The target is a bacterial carrier domain-containing protein. Its site is a mostly helical surface where hydrophobic side chains lie among many glutamates, and the binder is a nanobody (VHH).

Target sequence: MTNFEKIALLEEMMELGEGSLSEETVLADIEEWDSMAALSLIFLMSENFGKELKGPQIRKLKTIKDIIDIMV

Starting nanobody: QVQLQESGGGLVQPGGSLRLSCTASESLKRILRFGWYRQISGKERELVARIRRFGLKPDYSDSVKGRFTITRDNTKNTVYLQMNSLKRGDTAVYYCNAKEVDETSYREIWGQGTQVTVSS

Predicted structure:
């Protein structure tokens, strides 16, 4: 899965426009990055990557690149 | 290439129900979202309902909220639109739509449409 595809999934998950996110985007600056988005990310990681993302791991995420790096 | 096939349209009385189905020809893994759109005669195509692959809840147009329900069955590569409490104003051609992503681009895919007619 390319970084373009990973970013596209995150944009759709948060109901953001195409091309609105980049690797450098800070999660705290994204209004749509809330507790509901975190729940959606847990589901995304389980369904697409077979990983069980937990609360402590979510709290360590700071940028879109941090999320992309675990989408493996 | 993903292809979409709608079914389940037909003639129904006001207050009745129909269930539309949309089956994808391939796996849903590249699909970002599904939507149902409709075109009422003489009007532009409009969104009815949308379900995102990883979103928590579907979106509905105001005109169908509380009456229509979109659901997805990944085991059958199928998306459904349950239409309850149908009104004459719901008469339209209903189109299934999907948005997919490949390595470098987005693509929208449309079904051919299925007619829903609400008449006594």
């Amino acid at each position: 899965m390319t970084n373009f595809e990973k970013i596209a999934l995150l944009e759709e998950m948060m109901e953001l426009g195409e091309g609105s996110l980049s690797e450098e985007t800070v999660l705290a600056d994204i209004e749509e990055w809330d507790s509901m988005a975190a729940l959606s990310l847990i589901f995304l990681m389980s369904e697409n990557f077979g990983k069980e993302l937990k609360g402590p791991q979510i709290r360590k995420l700071k940028t879109i690149k941090d999320i992309i790096d675990i989408m493996v | 290439q993903v292809q979409l096939q709608e079914s389940g349209g037909g003639l129904v009385q006001p207050g009745g129900s129909l269930r539309l189905s949309c089956t994808a020809s391939e796996s849903l893994k590249r699909i970002l979202r599904f939507g149902w759109y409709r075109q009422i005669s003489g009007k532009e195509r409009e969104l009815v309902a949308r379900i995102r692959r990883f979103g928590l809840k579907p979106d509905y147009s105001d005109s169908v909220k509380g009456r229509f329900t979109i659901t997805r069955d990944n085991t059958k590569n199928t998306v459904y639109l349950q239409m309850n409490s149908l009104k004459r104003g719901d008469t339209a051609v209903y189109y299934c739509n999907a948005k997919e992503v490949d390595e470098t681009s987005y693509r929208e895919i449309w079904g051919q449409g299925t007619q829903v007619t609400v008449s006594s």

Numbering runs sequentially along each chain, not by an antibody scheme. All structures and outcomes here are computed, and none has been checked by experiment. Each mutant is built on the current lead, initially the starting nanobody, and compared with it.

## Mutant 1: position 32

Leu32→Glu, in CDR1, is predicted to weaken binding. The leucine rests against target Ala8, Leu9 and Glu12. The mutant cannot be placed reliably, so its contacts are unknown, but a carboxylate probably sits poorly beside two nonpolar residues and another acid.

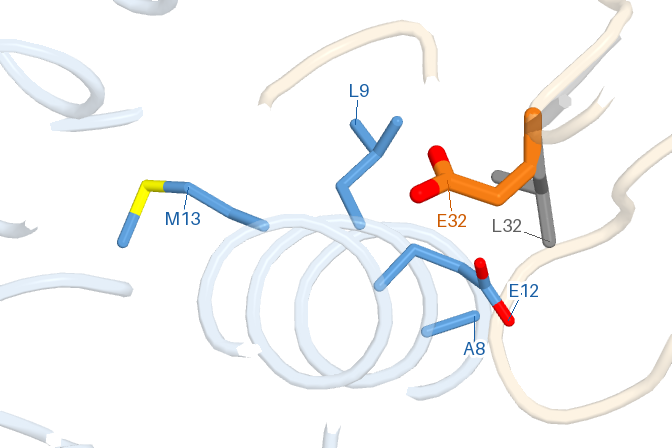
Leu32→Glu laid onto the earlier design's pose, with the old side chain gray, the new one orange, and target Ala8, Leu9, Glu12 and Met13 blue. Dashes in these pictures mark polar contacts in a single prediction; the description keeps to bonds found in a majority of the models.

## Mutant 2: positions 32 and 105

Leu32→Tyr with Ser105→Thr underperforms in silico. Tyrosine brings a larger ring and a hydroxyl to the spot beside target Ala8 and Leu9, while the original CDR3 serine only grazes target Phe4. With no dependable pose and two mutations, the cause stays open.

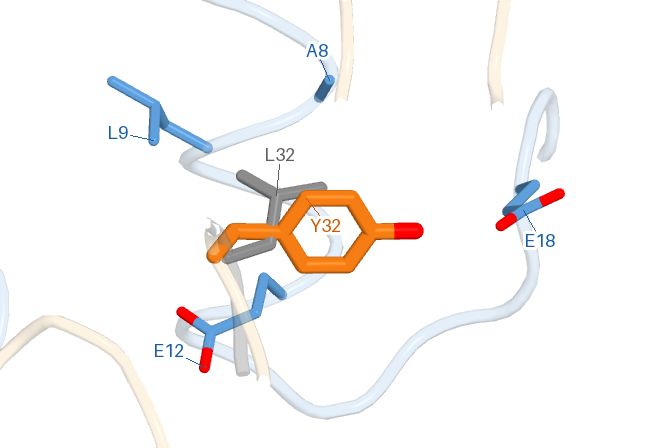
Leu32→Tyr near target Ala8, Leu9, Glu12 and Glu18.

## Mutant 3: positions 54 and 55

Phe54→Tyr and Gly55→Glu, both in CDR2, leave predicted binding about the same. The phenylalanine lies against target Leu9, Leu44, Glu47 and Asn48, and the glycine has no lasting contact. The added polar groups seem tolerated, though their placement is uncertain, and neither is kept.

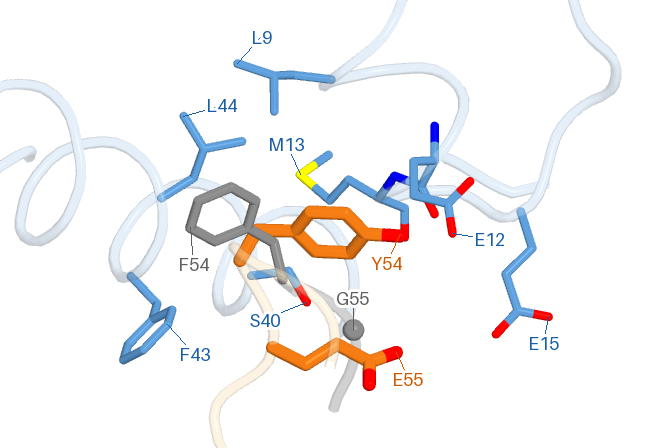
Phe54→Tyr and Gly55→Glu with target residues including Leu9, Met13, Phe43 and Leu44.

## Mutant 4: positions 32 and 53

Leu32→Phe with Arg53→Ser roughly matches the current lead in silico. The pair replaces the leucine beside target Ala8 and Leu9 and the arginine that hydrogen-bonds to target Asn48. No trustworthy pose emerges; both mutations may be harmless, or they may offset each other. The starting nanobody remains the current lead.

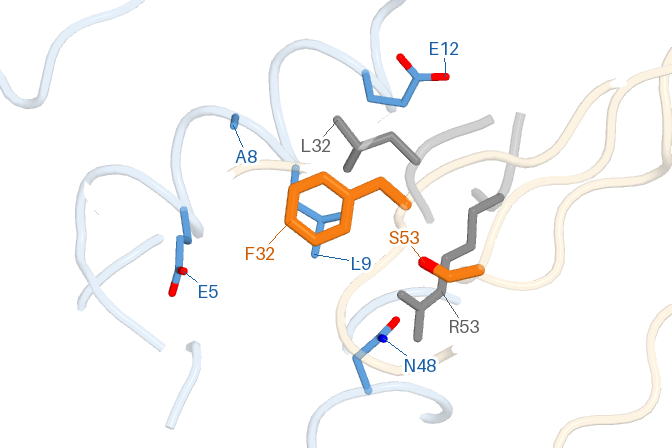
Leu32→Phe and Arg53→Ser with target Glu5, Ala8, Leu9, Glu12 and Asn48.

## Mutant 5: positions 53, 56, 99 and 102

Together, Arg53→Val, Leu56→Ile, Lys99→Arg and Asp102→Arg are predicted to strengthen binding greatly. In CDR2, Val53 gives up the hydrogen bond to target Asn48 without finding a steady partner, and Ile56 keeps the contact with target Met36. In CDR3, Lys99 forms salt bridges with target Glu12 and Glu18, whereas Arg99 bridges only to Glu18. Binder Arg102 just brushes target Glu5.

Elsewhere, binder Asp59 no longer sits close to the like-charged target Glu15, and binder Tyr106 loses its hydrogen bond to target Glu11. These contacts do not readily explain so large a gain. Trading an acid for a base at 102 may suit the acidic surface, but no mutation can be credited alone. All four are carried forward.

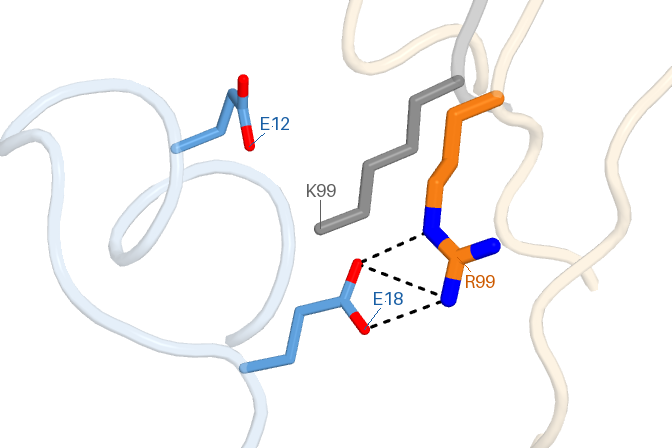
Lys99→Arg beside target Glu12 and Glu18.

## Mutant 6: positions 54 and 99

Phe54→Met with Arg99→Thr underperforms badly in silico. In the current lead, the ring spans target Met13, Phe43, Leu44 and Asn48; methionine retains only Leu44. Threonine, short and neutral, loses the salt bridge to target Glu18, and binder Leu32 also slips off target Leu9. Lost packing, lost charge pairing or both could be responsible.

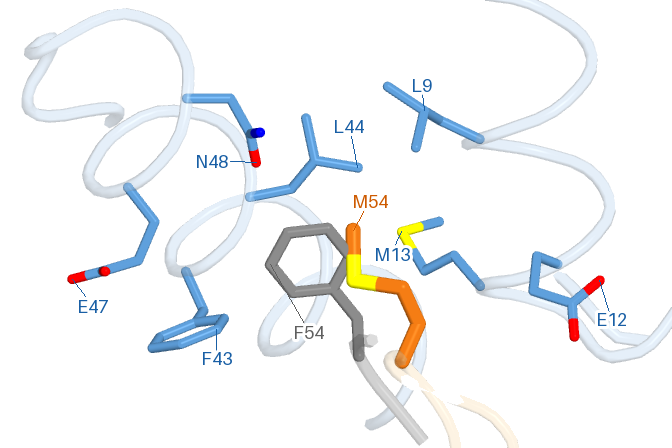
Phe54→Met among target residues including Met13, Phe43, Leu44 and Asn48.

## Mutant 7: position 32

Leu32→Pro is predicted to weaken binding sharply. Proline lacks leucine's reach toward target Ala8, Leu9 and Glu12, and it constrains the backbone. It may therefore cost packing and distort CDR1, although the modelled pose is too uncertain to show either.

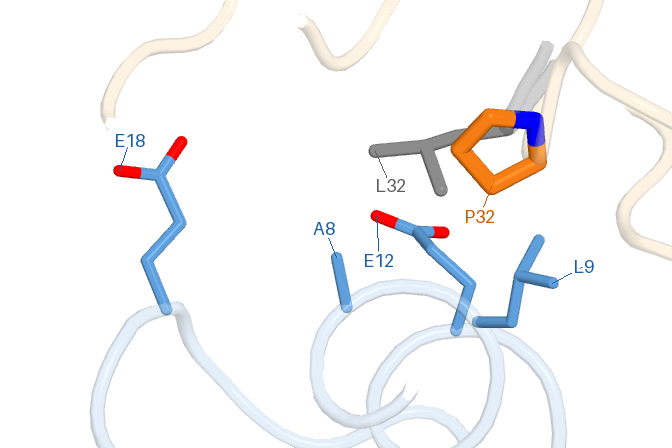
Leu32→Pro near target Ala8, Leu9, Glu12 and Glu18.

## Mutant 8: positions 31 and 52

Combining Ile31→Val with Arg52→Thr gives a mutant that underperforms in silico. Binder Arg52 lies along target Glu12 and Glu15 and forms a salt bridge with Glu12, which threonine scarcely reaches. Position 31 goes from no stable contact to a glancing one with target Leu9. Nearby CDR2 contacts rearrange too, but the missing salt bridge is a plausible cause.

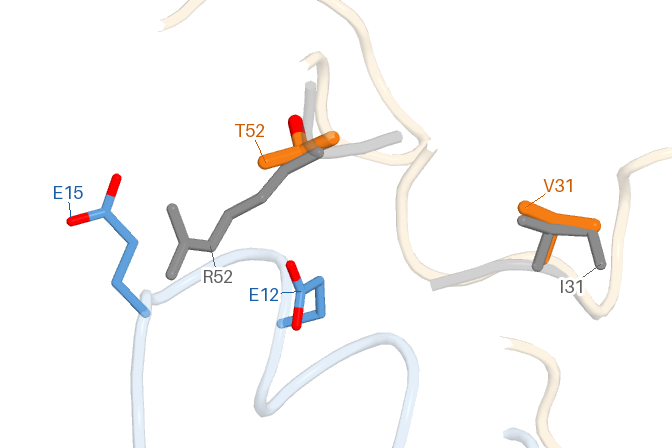
Arg52→Thr and Ile31→Val with target Glu12 and Glu15.

## Mutant 9: positions 28 and 103

Leu28→Phe with Glu103→Gly outperforms the current lead in silico. Neither residue at 28 contacts the target steadily. Position 103 makes backbone hydrogen bonds to target Thr2 and Glu5, which glycine preserves, and binder Thr104 now settles against target Phe4. Removing an acid near target Glu5, or letting CDR3 bend more freely, may help, though the effects of the two mutations cannot be separated. Both are kept.

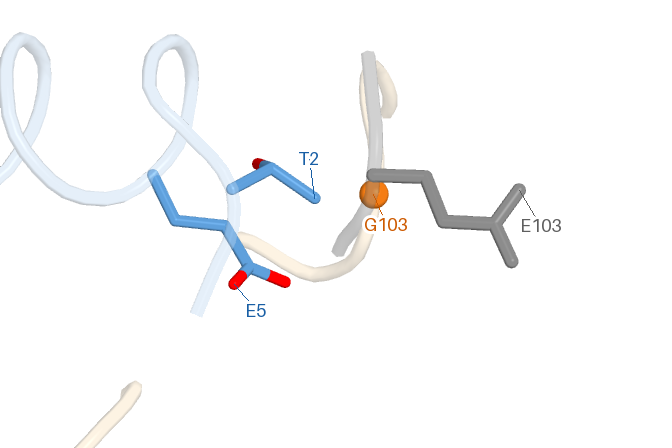
Glu103→Gly beside target Thr2 and Glu5.

## Mutant 10: positions 52 and 55

Arg52→Asp and Gly55→Val are predicted to weaken binding greatly. The salt bridge to target Glu12 disappears, and aspartate puts a negative charge close to target Glu15, probably turning attraction into repulsion. Val55, like the glycine, has no consistent partner. Binder Phe54 also loses its backbone hydrogen bond to target Ser40 and its contact with Glu47.

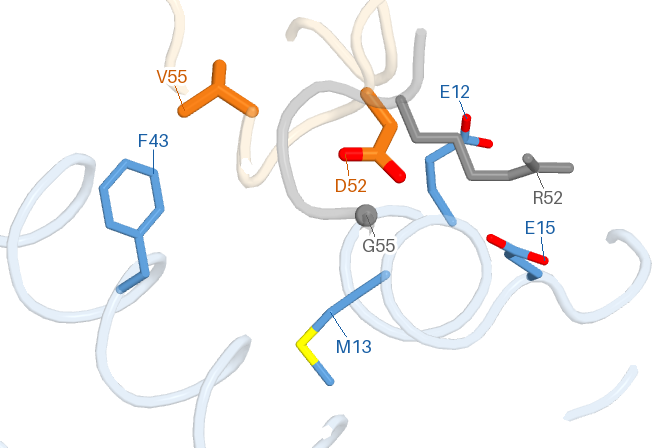
Arg52→Asp and Gly55→Val with target Glu12, Met13, Glu15 and Phe43.

## Mutant 11: positions 52 and 56

With Arg52→Asn and Ile56→Phe, the nanobody underperforms in silico. Asparagine still touches target Glu12 but cannot form a salt bridge. Position 56 trades target Met36 for Ser40 and Phe43, while backbone hydrogen bonds vanish between binder Lys29 and target Asn48 and between binder Phe54 and target Ser40. The new packing apparently does not repay these polar losses.

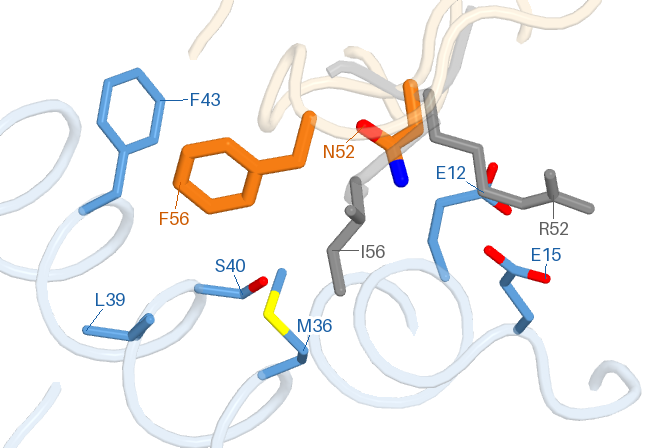
Arg52→Asn and Ile56→Phe with target Glu12, Glu15, Met36, Leu39, Ser40 and Phe43.

## Mutant 12: positions 30 and 106

Arg30→Leu plus Tyr106→Val is predicted to weaken binding severely. Leu30 touches target Glu5 and Leu9 but forfeits the arginine's salt bridge to Glu5. The tyrosine covers target Phe4, Ala8 and Glu18, whereas valine reaches only Glu18. The whole pose shifts, and the backbone hydrogen bonds to target Ser40 and Asn48 break, so the cost may extend beyond either position.

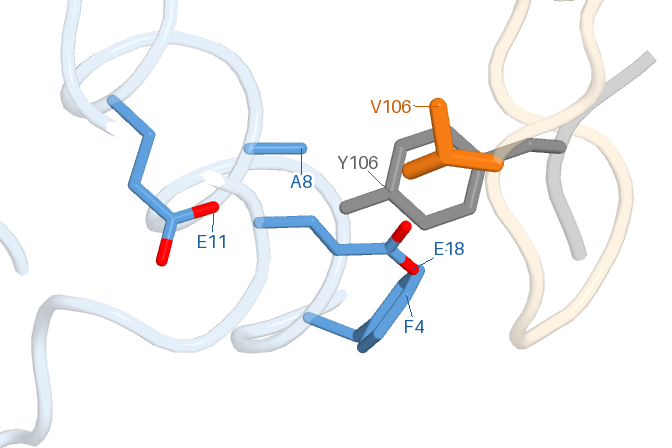
Tyr106→Val near target Phe4, Ala8, Glu11 and Glu18.

## Mutant 13: positions 52 and 106

Arg52→Leu with Tyr106→Ile underperforms by a wide margin in silico. Leucine rests on target Glu12 without pairing with its charge, and isoleucine misses target Phe4 and Ala8. Binder Arg99 picks up a salt bridge to target Glu12, evidently without making up the difference. Hydrophobicity alone seems a poor substitute for arginine's charge or tyrosine's broad ring.

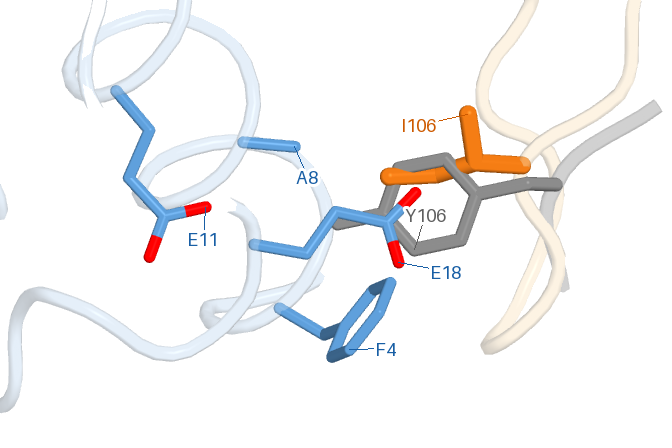
Tyr106→Ile near target Phe4, Ala8, Glu11 and Glu18.

## Mutant 14: position 54

Phe54→Gly is predicted to strengthen binding. It removes a ring that contacts target Leu9, Met13, Phe43, Leu44, Glu47 and Asn48, leaving just the backbone hydrogen bond to target Ser40. However, the neighbouring binder Val53 now nestles against target Leu9, Glu12 and Met13.

Glycine probably provides the room or backbone freedom for valine to occupy this patch. A side chain with many contacts can thus still be worth removing when a neighbour can take over. This single mutation is carried forward.

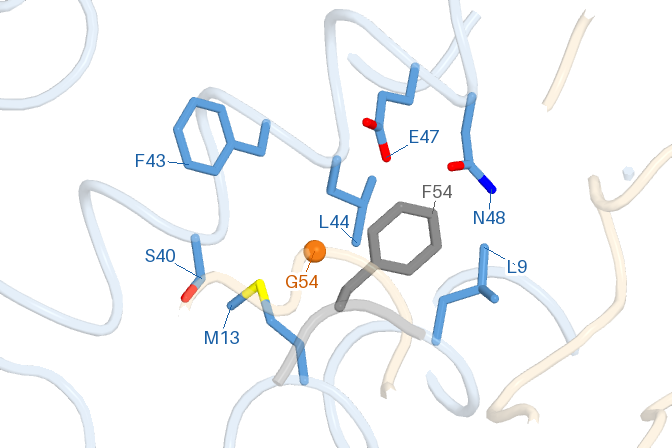
Phe54→Gly among target residues including Leu9, Met13, Ser40, Phe43 and Leu44.

## Mutant 15: position 104

Thr104→Ser leaves predicted binding essentially unchanged. Both side chains lean on target Phe4, suggesting that threonine's extra methyl group adds little. The current lead keeps its threonine.

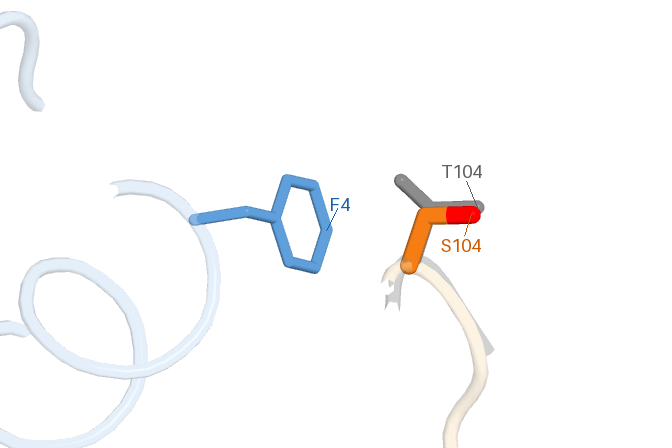
Thr104→Ser beside target Phe4.

## Mutant 16: positions 53 and 106

In silico, Val53→Tyr with Tyr106→Met underperforms heavily. Tyr53 keeps target Leu9 and Leu44 and adds a hydrogen bond to Asn48, but loses valine's contacts with Glu12 and Met13. Met106 holds target Phe4 and Glu18 but not Ala8. The salt bridge from binder framework Arg72 to target Glu47 also goes. Either mutation could be spoiling the fit.

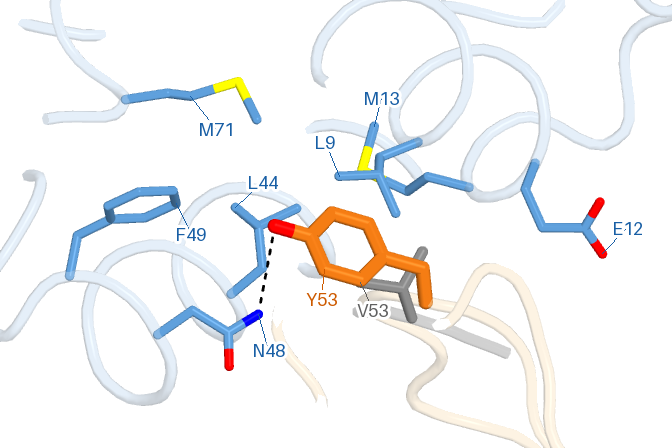
Val53→Tyr with target residues including Leu9, Glu12, Met13, Leu44 and Asn48.

## Mutant 17: positions 28 and 54

Phe28→Ile and Gly54→Val are predicted to weaken binding substantially. Position 28 loses only a faint touch on target Asn48. Val54 exchanges the backbone hydrogen bond to target Ser40 for contacts with Glu12, Met13 and Leu44, while binder Val53 loses target Leu9, Glu12 and Met13. The two valines appear to compete for one patch, although a contribution from position 28 cannot be excluded.

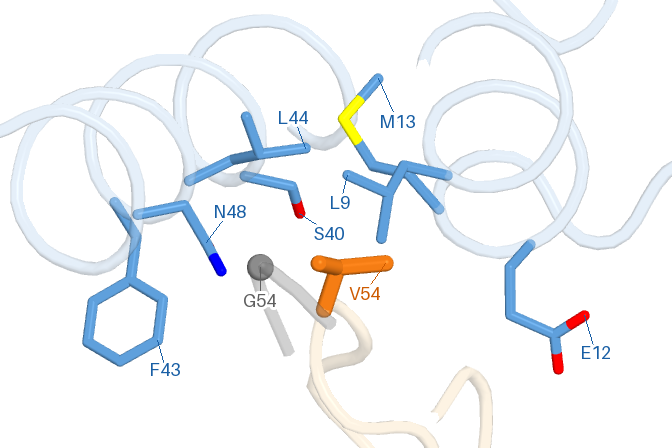
Gly54→Val with target residues including Leu9, Glu12, Met13, Ser40 and Leu44.

## The resulting design

The best design overall is mutant 14, which far outperforms the starting nanobody in silico and has a confidently modelled interface. It carries Leu28→Phe, Arg53→Val, Phe54→Gly, Leu56→Ile, Lys99→Arg, Asp102→Arg and Glu103→Gly.

Final sequence: QVQLQESGGGLVQPGGSLRLSCTASESFKRILRFGWYRQISGKERELVARIRVGGIKPDYSDSVKGRFTITRDNTKNTVYLQMNSLKRGDTAVYYCNAREVRGTSYREIWGQGTQVTVSS

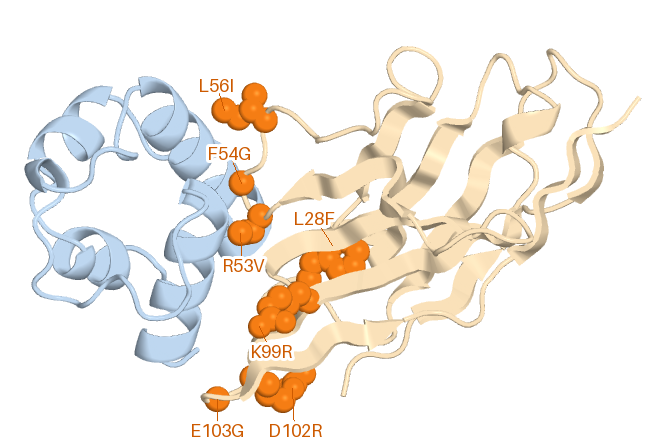
The final complex, with the target pale blue, the binder pale orange, and side chains that differ from the start as orange spheres.

## What this target wants

The predictions favor positive charges facing the target's glutamates. Binder Arg30 pairs with target Glu5, Arg33 with Glu12, Arg52 with Glu12 and Glu15, Arg72 with Glu47, and Arg99 with Glu18. Support is broadest for Arg52, since every mutant replacing it underperforms, although each also carries a second mutation.

They also favor nonpolar side chains of fitting size: binder Leu32 on target Ala8 and Leu9, Val53 on Leu9, Met13 and Leu44, Ile56 on Met36, Leu39 and Phe43, and Val101 and the Tyr106 ring on Phe4 and Ala8. With valine at binder position 53, glycine is preferred at 54. Position 103 needs no side chain for its backbone hydrogen bonding, and 104 accepts serine or threonine.

The predictions argue against glutamate or proline at binder position 32. Less directly, because these mutations come in pairs, they disfavor an acidic or neutral residue at 52, a bulky ring at 53, valine at 54, and loss of the aromatic ring at 106.